# Designing a minibinder for long-chain-fatty-acid–CoA ligase

The target is long-chain-fatty-acid–CoA ligase: MYFNSGDLVKIDDEGFIFFQDRIGDTFRWKGENVATTEVADHLLTVDFIEEANVYGVKVPGHEGRIGMAALKLKENMDFDGKAFYQHVKNYLPSYARPRFVRIQDALVVTSTFKQMKAKLAEEGFNPALIKDPLFYLEDNKGYIPMTQEIFNCIAEGRLRL

The starting binder is: DEEEMTEEERREFRALLRAYLRARSRGEPVSPELKEALIRFFRRLPYYRRFNRPIYELLLADQ

Folding the sequences together gives this model.
Amino acid sequence: MYFNSGDLVKIDDEGFIFFQDRIGDTFRWKGENVATTEVADHLLTVDFIEEANVYGVKVPGHEGRIGMAALKLKENMDFDGKAFYQHVKNYLPSYARPRFVRIQDALVVTSTFKQMKAKLAEEGFNPALIKDPLFYLEDNKGYIPMTQEIFNCIAEGRLRL
Amino acid sequence: DEEEMTEEERREFRALLRAYLRARSRGEPVSPELKEALIRFFRRLPYYRRFNRPIYELLLADQ
């Protein structure tokens, strides 16, 4: 079963796998190309994740885009930041690990995958603009809640990404 | 990416990779046949080998 472009990649316990994009969108971070569908495929193997949309966001003062994931959790499950961190640390290279994660109740499925990703990328990672639970990957600590202070440090170039 | 997979090969590679990741995250055993099949794919696919370098290194250490 296969949805039109714009559908999210997901895996269920029934063993059926749906993915849209063998050539999917890429973003470039620190000279490395990141295929968003490949990162999403990895994230979907984490038990509490139902849907994942991976995209690049602009960071003030940096060339390219850094990775971000919008996640829908399985029903009645919470975001386990430690488990998520162990997965990305163990199985993804550092440049491909989502630096920011937002948790959404439902990932909007539109007729255009590009339009949805563009809107998410435009919203960026500013906690003042995003009402969803938002997390930041702090090296060696894992995924911690995103705060205005962390955002300000990033925007002012005071955190190494 | 200089190498292309047939659609059948792509499905096989992704299924093997997902099975490996699920087994590892759950602490379940991974069959030697699955590991060898993944290694063969990674040797042919430079982009996927670089992108999945942590997995590839684990597979080689298990040999």

Every structure and outcome here is computed by a prediction model, not measured.

## Step 1: S25N

Grafting S25N onto the starting binder, our first parent, is predicted to loosen its grip. Ser25, in binder helix 1, only grazes target Thr45 and Tyr91. The variant cannot be placed reliably, so contacts do not explain the loss. We keep the parent.

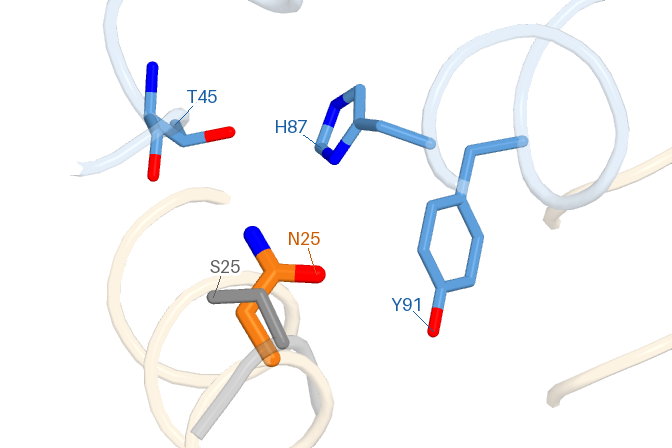
S25N laid onto the parent's pose, with the old side chain gray, the new one orange, and target Thr45, His87 and Tyr91 blue. The close-ups each come from a single predicted structure, whose polar contacts are dashed; some don't hold up in repeat predictions, and the text doesn't count them.

## Step 2: E4V+R10Y

With E4V+R10Y, predicted binding stays about level. Neither original residue engages the target steadily. In a shifted pose, binder Val4 rests on target Tyr2, while binder Tyr10 meets target Phe3 and Ile23 and hydrogen-bonds to Glu38. Extra contacts need not make a better design, and the parent stays.

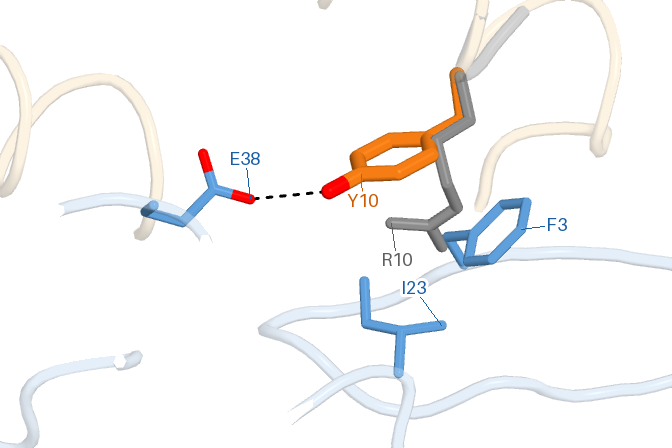
R10Y near target Phe3, Ile23 and Glu38, with the parent laid onto the new pose.

## Step 3: L17V+R26V

The predicted consequence of L17V+R26V is that binding worsens. Binder Leu17 brushes target His42, and binder Arg26 forms a salt bridge with target Asp47, which valine cannot do. Valine also suits helices poorly, but without a dependable pose, either explanation is tentative. Both swaps are dropped.

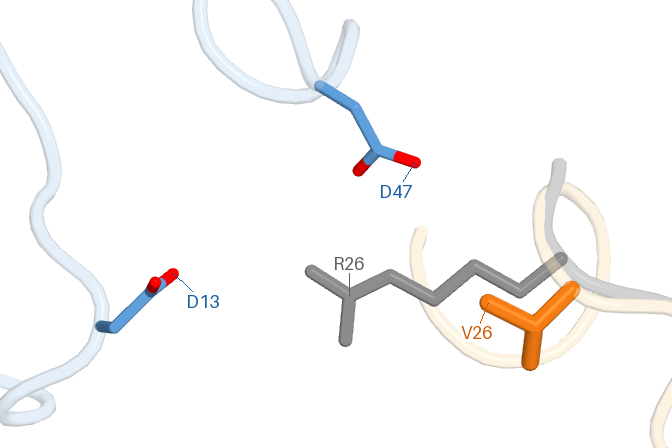
R26V laid onto the parent's pose, with target Asp13 and Asp47.

## Step 4: R18M

The R18M mutant is expected to bind less avidly than the parent. Arg18, in binder helix 1, pairs with target Asp41 and lies against Thr45. Losing that salt bridge may be costly in this parent, though the variant's placement is uncertain. The parent is retained.

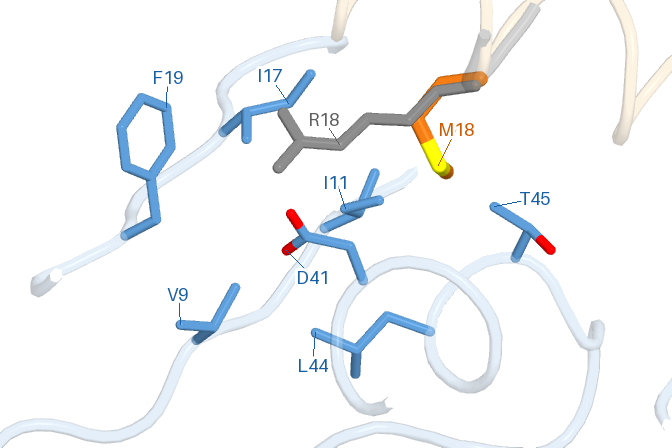
R18M laid onto the parent's pose, with target residues including Asp41, Leu44 and Thr45.

## Step 5: R50W+N52S

The R50W+N52S variant is modelled as binding far less tightly. Arg50, in binder helix 3, forms a salt bridge with target Glu32, and binder loop residue Asn52 hydrogen-bonds to target His42. Tryptophan lacks the charge and serine has less reach, so both links may suffer, but no reliable pose confirms this. Neither swap is kept.

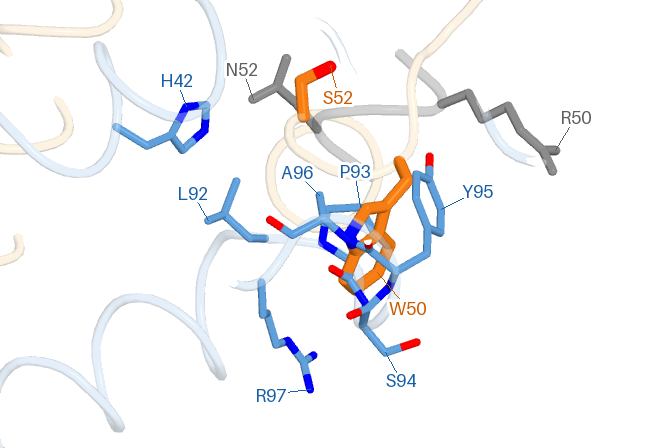
R50W+N52S laid onto the parent's pose, with target His42 and Leu92 through Arg97.

## Step 6: R10Y+F13Y

One would expect R10Y+F13Y to bind far more tightly than the parent. Two helix 1 positions without steady partners now engage a target helix: binder Tyr10 hydrogen-bonds to target Thr37, and binder Tyr13 both leans on and hydrogen-bonds to target Glu38. Tyrosine plausibly suits this polar patch by presenting a hydroxyl on a rigid ring.

As the pose shifts, binder Tyr47 and Asn52 gain hydrogen bonds to the target's Asn33 backbone and Glu38, respectively, while binder Arg26 loses its salt bridge. Neither swap is tested alone, and both enter the new parent.

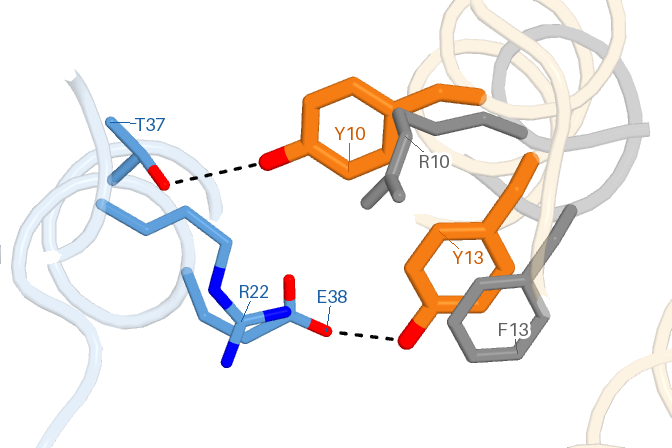
R10Y+F13Y with target Arg22, Thr37 and Glu38.

## Step 7: Y13R+N52Y

Adding Y13R+N52Y greatly loosens the parent's predicted grip. Binder Arg13 replaces tyrosine's contacts to target Glu38 with a salt bridge. Binder Tyr52 keeps asparagine's hydrogen bond to target Glu38 but merely rests against His42. The pose moves, and binder Tyr47 lets go of target Ala35, suggesting that local changes disturb the wider fit. The parent stands.

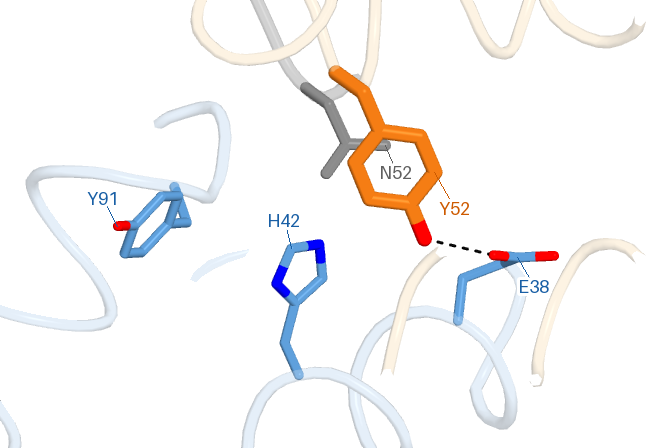
N52Y with target Glu38, His42 and Tyr91.

## Step 8: E2H+M5Y

For E2H+M5Y, predicted binding moves sharply downward. Both positions, in the binder's N-terminal loop, lack steady partners in the parent. His2 now skims target Lys10 through Asp12, and binder Tyr5 packs and pairs backbones with target Val9. The shifted pose brings binder Glu7 near target Asp7 and breaks binder Asn52's bond to target Glu38. Charge repulsion and that loss may outweigh the gains. We discard the pair.

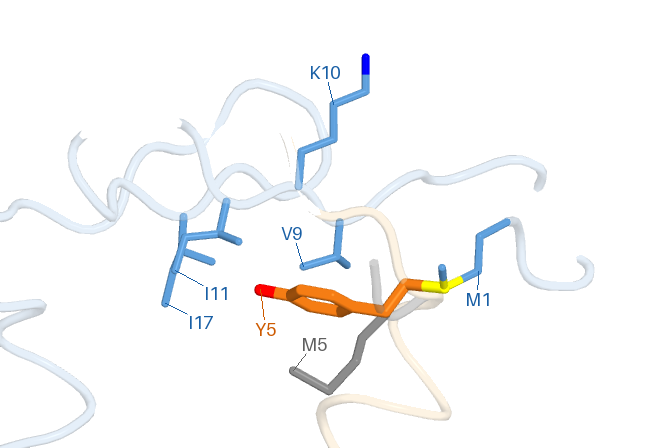
M5Y near target Val9, Lys10 and Ile11, with the parent laid onto the new pose.

## Step 9: R18N

The computed effect of R18N is weaker binding. Binder Asn18 still touches target Thr45 but gives up arginine's packing and salt bridge with Asp41. The pose shifts, and binder Tyr13 leaves target Glu38. Asparagine may be too short to span this site, and the parent stays.

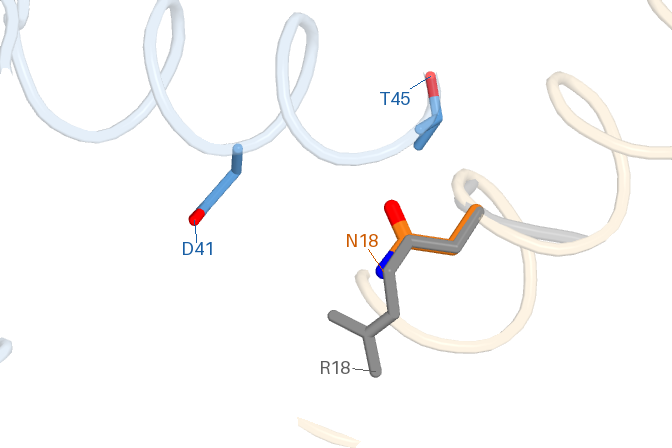
R18N near target Asp41 and Thr45, with the parent laid onto the new pose.

## Step 10: D1Q+R18M

The D1Q+R18M mutant is predicted to bind more avidly. Binder Met18 forfeits the salt bridge but lays its flexible, nonpolar chain across target Asp41, Thr45 and now Leu44. Binder Gln1, unlike the unengaged aspartate, bonds through its backbone to target Asp13. In the shifted pose, binder Glu3, Met5 and Glu7 pair backbones with target Ile11, Val9 and Asp7, much like an added strand.

R18M alone hurt in step 4, so the difference may come from D1Q or from the changed parent. Both swaps carry forward.

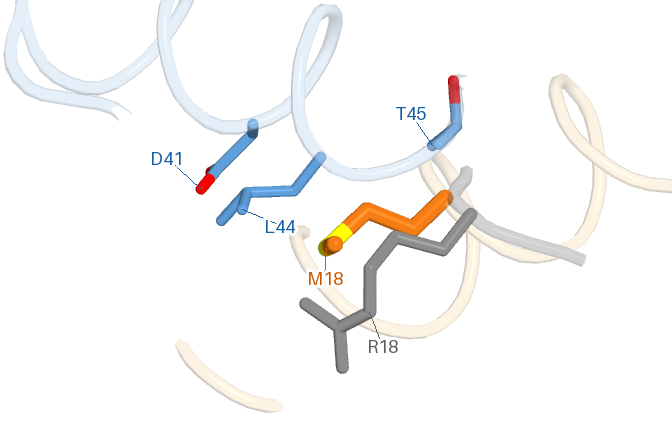
R18M with target Asp41, Leu44 and Thr45.

## Step 11: E4V+T6S

The E4V+T6S variant is modelled as binding about as tightly as the parent. Binder position 4 trades glancing contact with target Val9 and Lys10 for packing against Met1 and Tyr2. Binder position 6 loses its light touch on target Asp7 through Val9. These loop side chains seem to matter little, and neither swap is adopted.

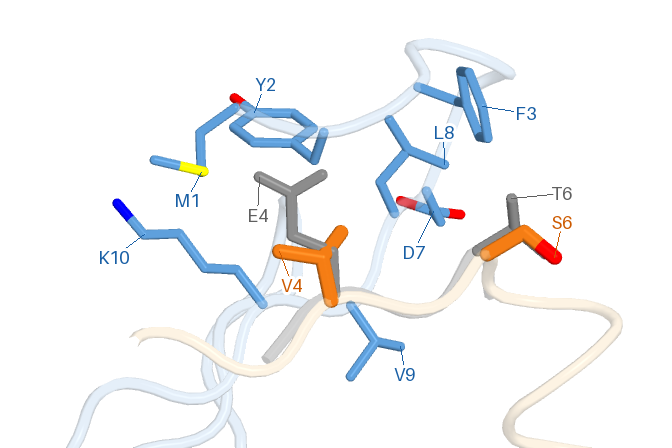
E4V+T6S with target Met1 through Phe3 and Asp7 through Lys10.

## Step 12: R50D+N52D

One would expect R50D+N52D to bind far more weakly. Binder position 50 exchanges its salt bridge with target Glu32 for a hydrogen bond to Tyr95. Binder position 52 loses its bonds to target Glu38 and His42, and binder Tyr13 disengages as the pose moves. This acidic surface probably repels the added carboxylates. We keep the parent.

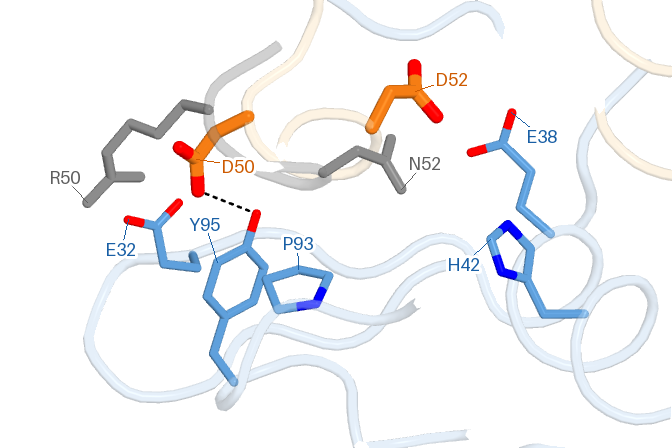
R50D+N52D with target Glu32, Glu38, His42 and Tyr95.

## Step 13: P54A

Grafting P54A onto the parent improves its predicted grip. In binder helix 4, proline and alanine alike only graze target Asn90 and Tyr91, so local contacts do not explain the gain. Binder Phe51 picks up target Pro93, while some contacts elsewhere lapse. Removing proline's rigid ring may let this region settle. The variant becomes the parent.

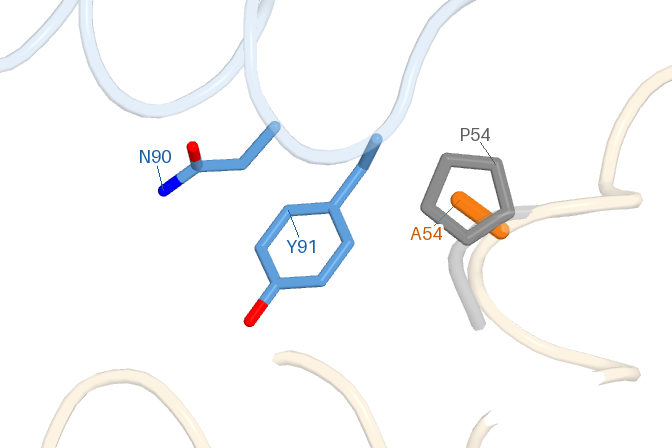
P54A with target Asn90 and Tyr91.

## Step 14: Q1L+E2F

For Q1L+E2F, predicted binding shows no clear movement. Neither position has a steady partner in the current parent. In a shifted pose, binder Leu1 brushes target Met1 and Phe3, and binder Phe2 lies against that phenylalanine. Binder Arg22 loses its hydrogen bond to the target's Leu44 backbone, perhaps offsetting the new packing. The parent is unchanged.

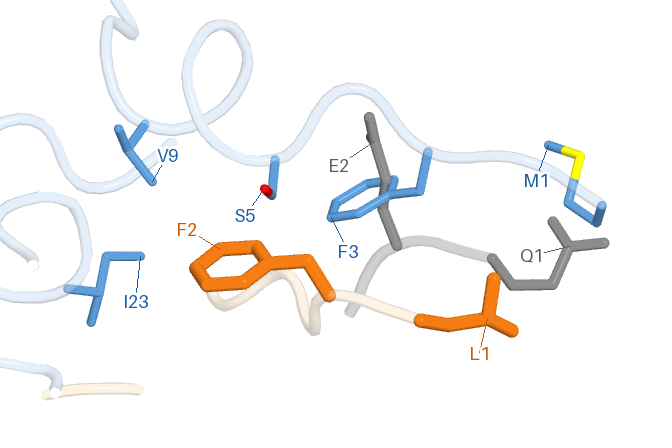
Q1L+E2F near target Met1 and Phe3, with the parent laid onto the new pose.

## Step 15: I55Q+L58N

The predicted consequence of I55Q+L58N is much weaker binding. In binder helix 4, Ile55 sits against target Tyr91 and Leu58 grazes it. Binder Gln55 instead hydrogen-bonds to that tyrosine's backbone, Asn58 finds no steady partner, and Leu21 loses target His87. The aromatic ring probably prefers nonpolar cover. Both swaps are dropped.

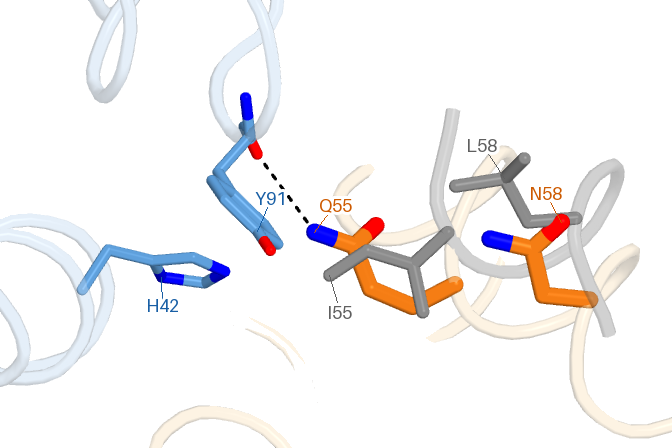
I55Q+L58N with target His42 and Tyr91.

## Step 16: R14L+F51L

The R14L+F51L mutant is expected to bind far less avidly. Binder position 14 exchanges its salt bridge with target Asp41 for packing against Glu38. Binder Phe51 nestles among target Glu38, Val39, Leu92, Pro93 and Ala96, whereas the smaller leucine reaches only Glu38 and Pro93. Lost charge, poorer filling or both could be responsible. The parent stays.

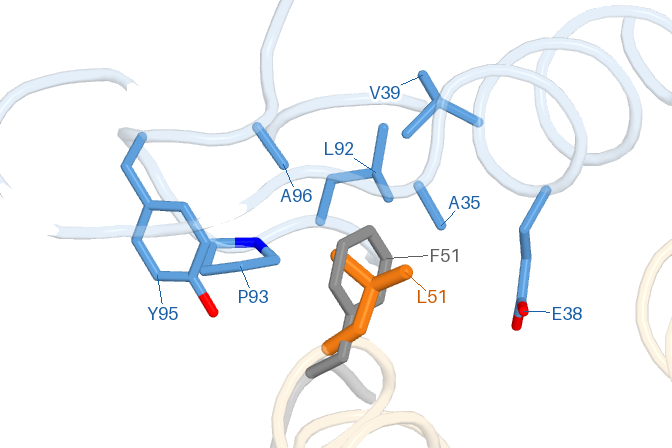
F51L with target residues including Glu38, Val39, Leu92, Pro93 and Ala96.

## What this target wants

The best design carries D1Q+R10Y+F13Y+R18M+P54A. Its interface is confidently modelled, and its predicted binding is far better than the starting binder's.

Its sequence is: QEEEMTEEEYREYRALLMAYLRARSRGEPVSPELKEALIRFFRRLPYYRRFNRAIYELLLADQ

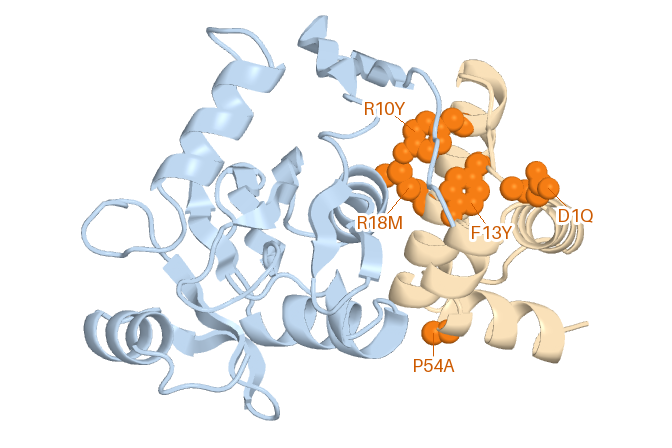
The final complex, with the target pale blue, the binder pale orange and side chains that differ from the start as orange spheres.

Along binder helix 1, the predictions favor tyrosines at 10 and 13 for hydrogen bonds to target Thr37 and Glu38, and arginine at 14 opposite target Asp41. Binder position 18 seems to need a long side chain, with methionine favored only alongside Gln1 and the new tyrosines.

In and just after binder helix 3, they favor Tyr47 against the target backbone, Arg50 opposite target Glu32, an aromatic ring at 51 in its largely nonpolar pocket, and a compact, neutral Asn52 bridging target Glu38 and His42. Around target Tyr91, they favor nonpolar binder residues at 21 and 55, and alanine over proline at 54.

They disfavor acidic groups near the target's carboxylates, polar replacements around target Tyr91, and new contacts gained at the expense of the central hydrogen bonds. Most of these preferences come from paired swaps, so each residue's share remains an inference.